# A nanobody against Flavobacterium single-stranded DNA-binding protein

The starting design is a nanobody that rests all three CDR loops, plus some framework, against the strands and adjoining loops of Flavobacterium single-stranded DNA-binding protein. All structures and binding outcomes here are computed, and none is measured.

Target: MEIIGRLTADSTVKTIGENRQVLNFSIAMNDSYKPKDGEKKEVTTYVDCSFWRDAKRAQWLKKGAMVQLTGRIGLNAYIDREGNAVARLTFHVNEINILVFAKKEGQPIAVREGMNFVPDVSELPTEDLPF

Starting design: QVQLQESGGGLVQPGGSLRLSCAASGLIGGIQAASWYRQAPGKERELVATTYAYSDSGQYADSVKGRFTISRDNAKNTVSLQMNSLKPEDTAVYYCNLAVFPAPKWYEYWGQGTQVTVSS

Backbone model:
């Protein structure tokens, strides 16, 4: 399964057990539609992502980065300590492809050695590219 | 409240088999990672086997590869360790470790340990 979205905050790394690391981040998936007789409606879906294969990816996974993810979707539903019902979409990430680096989070604009990435991709959704 | 109940330990002769089980009750959300650790007297605790929700294969310490098999039953929130061809060196207290992600926080749970003794 494949999903695309923007990071809502910088990714984090947590150690589980004694020596295993998990890379965590959430993405926003934006969609819109226009009812025939109404104003454009916007829908945002949030997905909580975990990636166990390479915690070093955290250095590239900053707030606002646009990513393409392959993996498995899941659902986490529970009653929190305040008694509120909570339901969260989860995504167990197998592969991460960074489509757009976080421009405002201090990533250098200069071309990096050995990278073929073009940071200013005009075919991306306009709401995800402030420039 | 989350409770982990380990079972299946005991005394066995070299070459024998045991099946360890770790059953979780009261767990909020699915198991994202499950592991077995062991600690022999006078030694540091070591990772024996681990499995992840996104993978159907286990990862093993070299000393147990081909002899031990980790498995998971998400419907029962149960993790098992099948231990075959046991050796005296496998004598240790075995601990279950579960990781769960009811966002935004990860929760980690440890079992109390179960003794495995392989007598010579």
């Amino acid at each position: 399964m494949e999903i695309i979205g923007r990071l809502t905050a910088d990714s984090t790394v947590k150690t589980i057990g004694e020596n295993r690391q998990v890379l965590n981040f959430s993405i926003a998936m934006n969609d819109s539609y226009k009812p025939k007789d109404g104003e454009k409606k916007e829908v945002t879906t949030y997905v909580d992502c975990s990636f166990w294969r390479d915690a070093k990816r955290a250095q590239w996974l900053k707030k606002g980065a646009m990513v393409q993810l392959t993996g498995r979707i899941g659902l986490n539903a529970y009653i929190d300590r305040e008694g509120n019902a909570v339901a969260r979409l989860t995504f167990h990430v197998n592969e991460i492809n960074i489509l757009v680096f976080a421009k405002k989070e201090g990533q250098p604009i200069a071309v990096r050695e050995g990278m073929n990435f073009v940071p200013d991709v005009s075919e991306l959704p306009t709401e995800d590219l402030p420039f | 409240q989350v409770q982990l109940q380990e079972s299946g330990g005991g005394l066995v002769q070299p070459g024998g088999s045991l099946r360890l089980s770790c059953a979780a009750s009261g767990l909020i959300g699915g198991i994202q990672a499950a592991s077995w650790y062991r600690q022999a007297p006078g030694k540091e605790r070591e990772l024996v086997a681990t499995t992840y929700a996104y993978s159907d294969s286990g990862q093993y310490a070299d000393s147990v590869k081909g002899r031990f098999t980790i498995s998971r039953d998400n419907a029962k929130n149960t993790v098992s360790l099948q231990m075959n061809s046991l050796k005296p060196e496998d004598t240790a207290v075995y601990y279950c470790n579960l990781a769960v992600f009811p966002a935004p926080k990860w929760y980690e749970y440890w079992g109390q340990g179960t003794q495995v003794t392989v007598s010579s």

Numbering runs sequentially along each chain, without an antibody scheme, and residues are the binder's unless labelled as the target's.

Ile28 and Pro102 lie against target Tyr78, while Tyr52 and Tyr54 meet target Trp52 and His92, respectively. Trp106 covers target Lys14, Ile16, Val22 and Asn24. Ser35 and Thr50 hydrogen-bond to target Arg20, and the framework's Tyr37 and Arg45 hold target Glu18. Each candidate is built on, and compared with, the working design, meaning the best so far.

## CDR2 and the surroundings of target Arg20

The first candidate puts threonine in place of Tyr52, serine in place of Tyr54 and glycine in place of Pro102, and it scores below the start. The swaps remove rings that rested on target Trp52, His92 and Tyr78, and no reliable binding arrangement emerges. Lost packing is a plausible cause, though no single swap can be blamed.

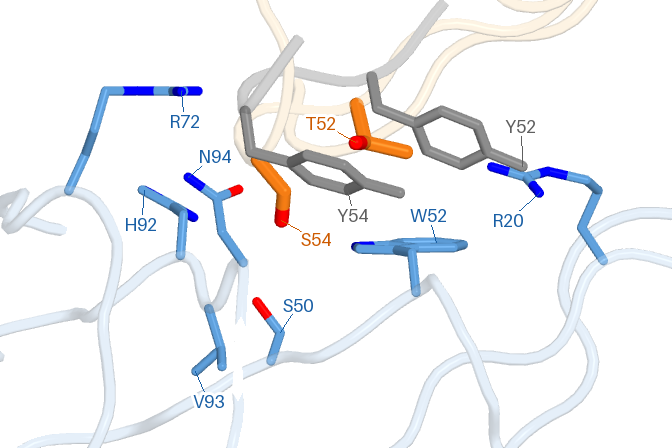
Serine in place of Tyr54 and threonine in place of Tyr52 near target Trp52 and His92, with old side chains gray, new ones orange and target residues blue. In every panel, a dashed line is a polar contact in that particular model; the discussion ignores those that don't recur across predictions.

Phenylalanine in place of Tyr52, on its own, also scores below the start. The ring that met target Trp52 survives and only the hydroxyl goes, yet the binder's placement becomes uncertain. This suggests that an aromatic ring here benefits from a polar tip.

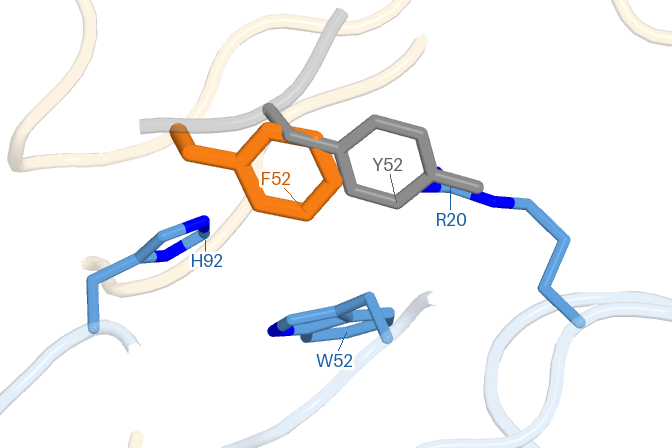
Phenylalanine in place of Tyr52, beside target Arg20, Trp52 and His92.

Arginine in place of Ser35, in CDR1, is predicted to destabilize the complex severely. The small serine hydrogen-bonded to target Arg20, and the variant has no convincing pose. A long cation probably both crowds and repels that target arginine.

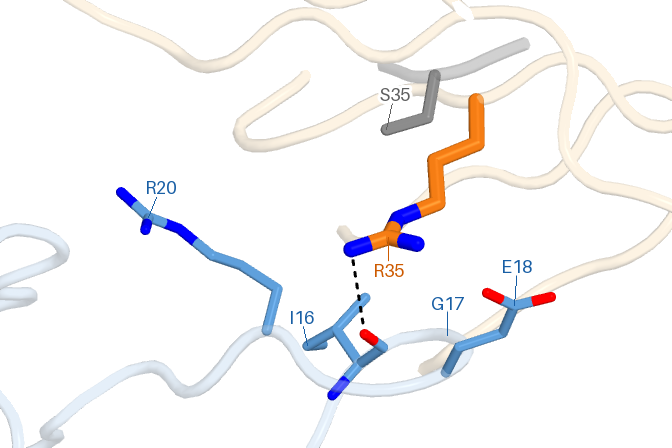
Arginine in place of Ser35, near target Glu18 and Arg20.

With methionine in place of Tyr52, the candidate scores about level with the start and is not kept. Methionine still lies against target Trp52, and Thr50 gains packing with target Arg20. A flexible hydrophobic chain can apparently stand in for tyrosine, so the hydroxyl is not an absolute requirement.

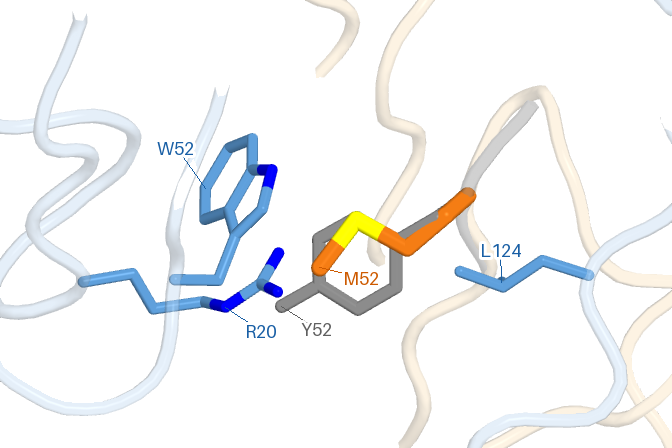
Methionine in place of Tyr52 near target Arg20 and Trp52, with the old binder laid onto the new pose.

## CDR1, CDR3 and the strand around target Tyr78

Combining phenylalanine in place of Ile28, phenylalanine in place of Tyr52 and arginine in place of Ala103 scores below the start. Ile28 had rested on target Tyr78, while Ala103 only grazed target Asp48, Tyr78 and Arg88. The new contacts cannot be assigned reliably. Since the swap at 52 is unfavorable alone, this says little about the other two.

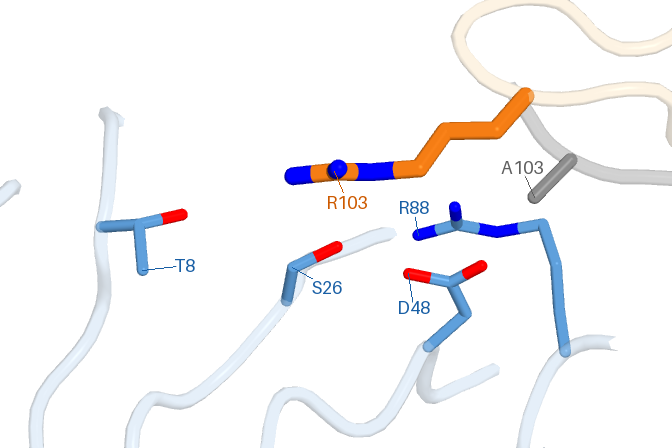
Arginine in place of Ala103, near target Asp48 and Arg88.

Lysine in place of Phe101 is predicted to stabilize the complex, and this becomes the working design. Both residues hydrogen-bond to target Asn76 through their own backbone, so that bond does not explain the gain. Elsewhere, Leu47 now meets target Arg20. The positive charge may suit nearby target Asp48, although no salt bridge appears.

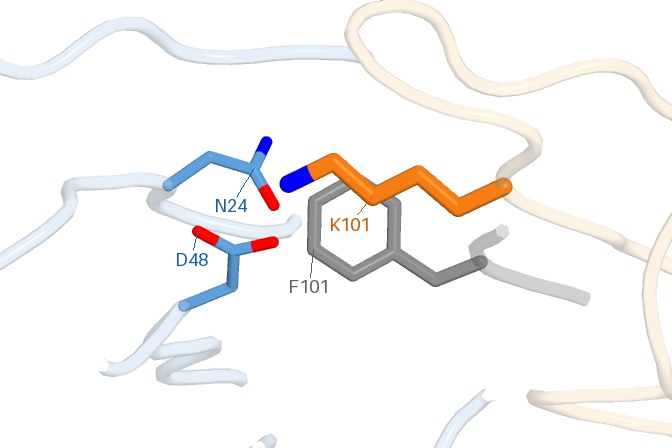
Lysine in place of Phe101, near target Asn24 and Asp48.

Next come alanine in place of Gly29, valine in place of Pro102 and glycine in place of Ala103, which together score above the working design and are all kept. Ala29 presses on target Tyr78 where glycine only brushed it, and Val102 preserves proline's contact with that ring. Position 103 loses its backbone hydrogen bond to the same tyrosine in this model.

Meanwhile, Ile28 trades contact with target Arg81 for a backbone-to-backbone bond with target Ile79, Tyr52 meets target Arg20, and Tyr54 reaches target Leu75. A closer fit along the strand may be responsible, but the credit belongs to the group.

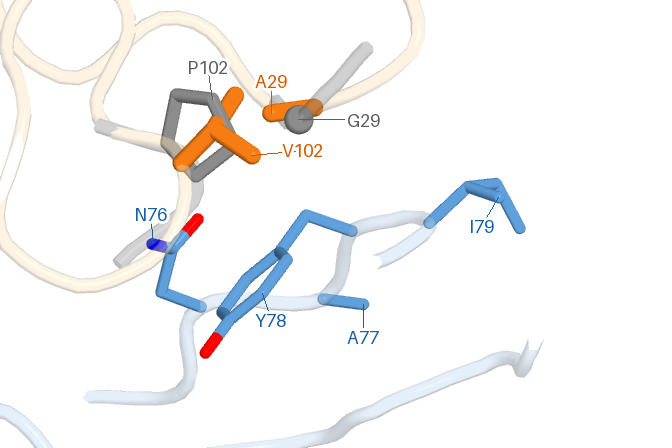
Valine in place of Pro102 and alanine in place of Gly29, along target Asn76 to Ile79.

## The target's Ile16 to Arg20 stretch

A candidate with glycine in place of Thr50, arginine in place of Tyr52 and glutamine in place of Val102 scores below the working design. Gly50 hardly reaches target Arg20. Arg52 finds no lasting partner, whereas tyrosine hydrogen-bonded to target Arg20 and lay against target Trp52 and His92. Ser35 also loses its bond to that arginine.

New hydrogen bonds do form, including one from Gln102 to the backbone of target Ile79 and others from Tyr37 to target Glu18 and Asn19. They seem too little to repay the lost contacts.

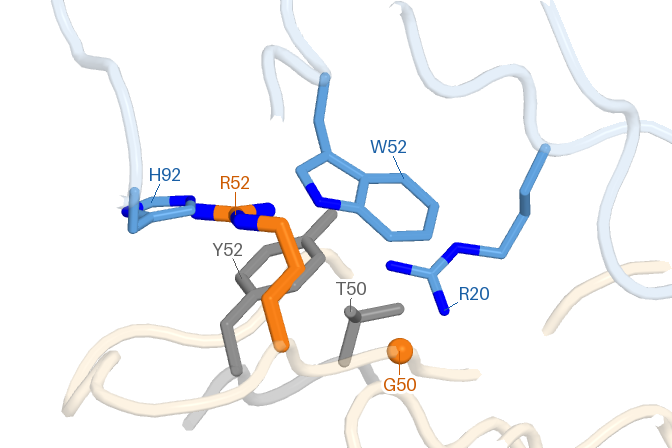
Arginine in place of Tyr52 and glycine in place of Thr50, near target Arg20, Trp52 and His92.

Arginine in place of Gly30, paired with aspartate in place of Glu108, is predicted to stabilize the complex, and both carry forward. Position 30 keeps its backbone pairing with target Ala77. Asp108 retains the hydrogen bond to the backbone of target Gly17 and adds contact with target Ile16, while Tyr37 regains its hold on target Glu18. The shorter acid may let this loop sit closer, though neither swap is tested alone.

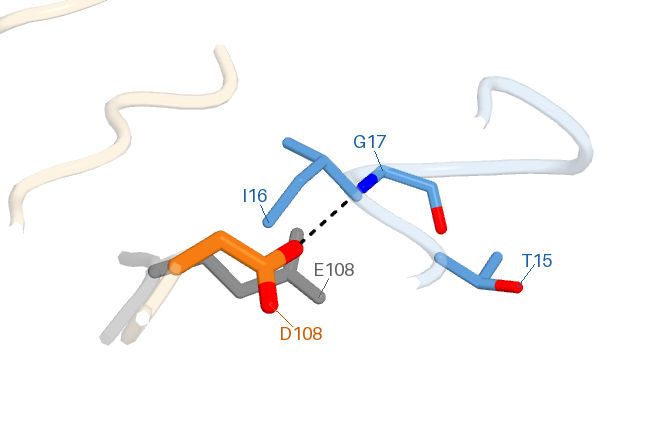
Aspartate in place of Glu108, beside target Thr15, Ile16 and Gly17.

## Along the CDR2 and CDR3 loops

Phenylalanine in place of Tyr54 scores below the working design. Tyrosine lay over target Gly74 and Leu75 and hydrogen-bonded to the latter's backbone. Phenylalanine instead meets target His92 and bonds through its backbone to target Arg72. Gly103 also loses a backbone bond to target Tyr78 that the working design had recovered. The hydroxyl probably helps hold the ring against the strand.

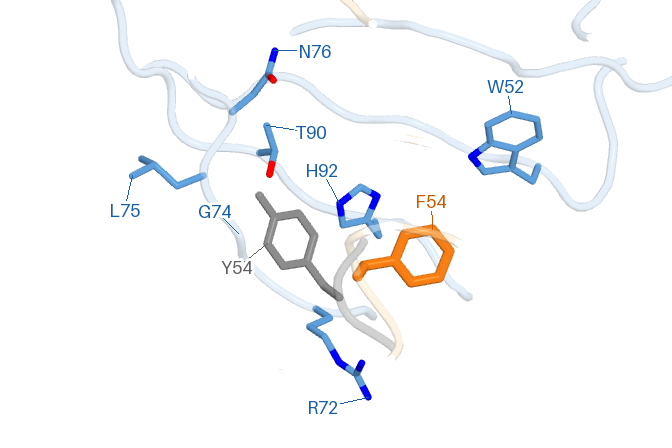
Phenylalanine in place of Tyr54, among target Arg72, Gly74, Leu75 and His92.

Asparagine in place of Pro104 scores above the working design and is adopted. Neither residue touches the target consistently, so direct contacts offer no explanation. Thr50 does gain a hydrogen bond to target Arg20, and releasing proline's backbone constraint might let the binder settle differently.

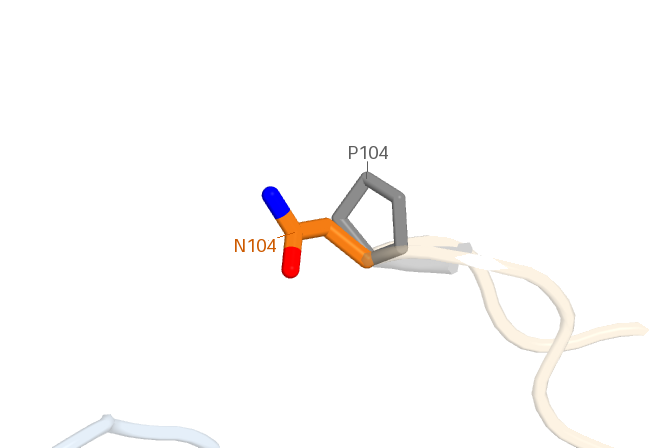
Asparagine in place of Pro104, with no target residue close enough to draw.

Taken together, phenylalanine in place of Tyr52, asparagine in place of Ala53 and phenylalanine in place of Tyr54 score far below the working design. Phe52 keeps target Trp52 but loses target His92 and the bond to target Arg20. Phe54 leaves target Gly74 and Leu75 for target Trp52 and His92, and position 53 has no steady partner either way. Ser35 also lets go of target Arg20. Each phenylalanine is unfavorable alone, so their costs may accumulate.

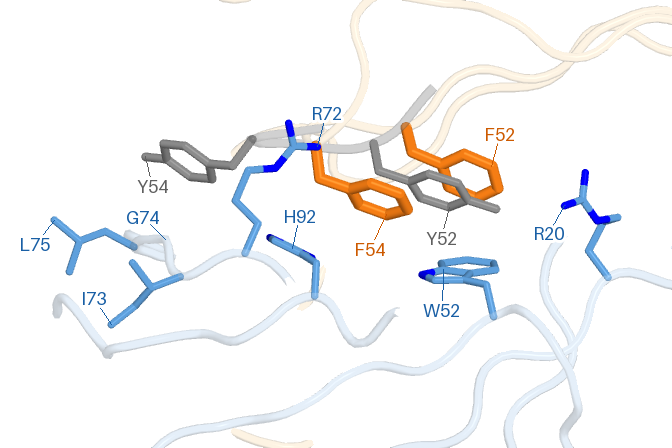
Phenylalanine in place of both Tyr52 and Tyr54, near target Arg20, Trp52, Leu75 and His92.

Methionine in place of Tyr52, glutamine in place of Lys101 and methionine in place of Trp106 are jointly predicted to destabilize the complex. Met52 touches only target Trp52, and Gln101 keeps the backbone bond to target Asn76. Met106 retains target Ile16, Val22 and Trp52, but gives up target Lys14 and the hydrogen bond to target Asn24. The binder shifts, and CDR1 loses its backbone pairing with target Ala77 and Ile79. Losing the broad indole is a reasonable suspect, though the other swaps may contribute.

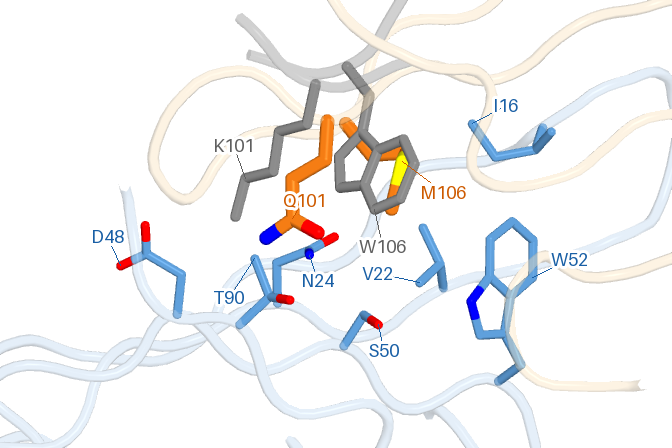
Methionine in place of Trp106 and glutamine in place of Lys101, near target Ile16, Val22, Asn24 and Asp48.

## Around target Ile16, Arg20 and Trp52

With tryptophan in place of Thr50, methionine in place of Ala99 and histidine in place of Asp108, the candidate scores far below the working design. The original residues fit against target Arg20, Ile16 and Gly17, and the variant cannot be placed with confidence. All three replacements are larger, which suggests crowding.

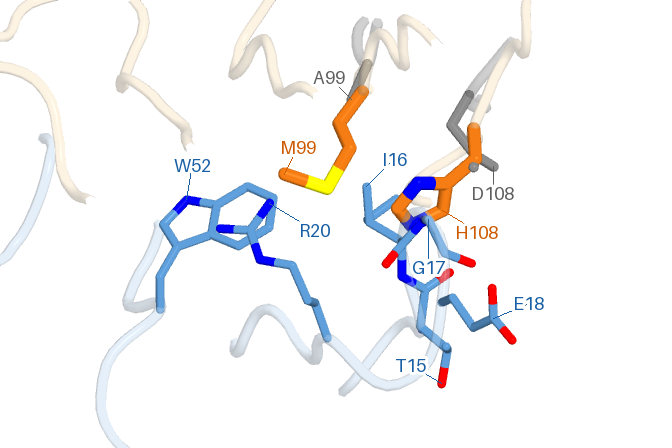
Histidine in place of Asp108 and methionine in place of Ala99 near target Ile16 and Gly17, with the variant laid onto the earlier design's pose.

Asparagine in place of Tyr52 is predicted to destabilize the complex greatly. It only skims target His92, losing tyrosine's contacts with target Trp52 and Arg20, and the salt bridge from Arg45 to target Glu18 disappears. Set beside methionine's earlier tie, this suggests that polarity cannot replace reach and packing surface.

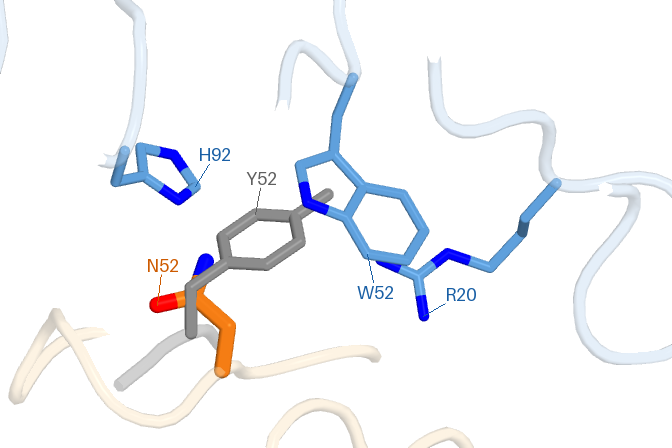
Asparagine in place of Tyr52, near target Arg20, Trp52 and His92.

## The whole interface

The best design carries Ala29, Arg30, Lys101, Val102, Gly103, Asn104 and Asp108. It scores far above the start, and its interface is predicted with confidence.

Final design: QVQLQESGGGLVQPGGSLRLSCAASGLIARIQAASWYRQAPGKERELVATTYAYSDSGQYADSVKGRFTISRDNAKNTVSLQMNSLKPEDTAVYYCNLAVKVGNKWYDYWGQGTQVTVSS

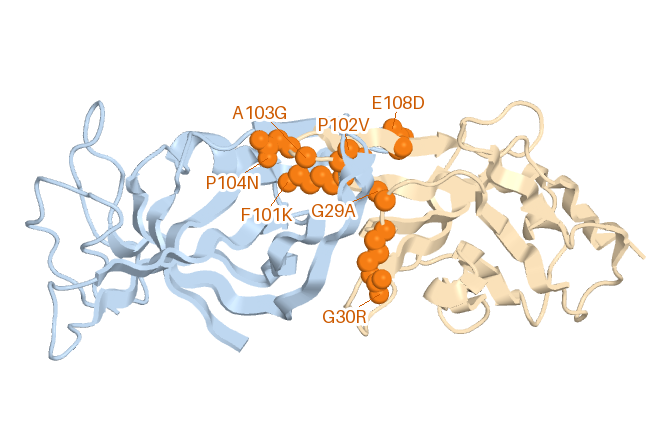
The final complex, with the target pale blue, the binder pale orange and side chains that differ from the start as orange spheres.

The predictions favor a binder that follows the target's Asn76 to Ile79 strand with backbone hydrogen bonds from positions 28, 30, 101 and 103, and sets compact hydrophobic residues at 29 and 102 against target Tyr78. They prefer lysine to phenylalanine at 101 and asparagine to proline at 104. Around target Ile16, the favored arrangement has a broad tryptophan at 106, a small residue at 99 and a short acid at 108, with Tyr37 and Arg45 holding target Glu18.

In CDR2 they favor two tyrosines: Tyr52 to span target Arg20, Trp52 and His92, and Tyr54 to lie over target Gly74 and Leu75. Methionine at 52 is tolerated in the starting design, without a gain. Target Arg20 appears best served by small hydroxyl-bearing residues at 35 and 50. The predictions argue against bulk or positive charge beside that arginine, phenylalanine at either CDR2 tyrosine, and short polar side chains at 52.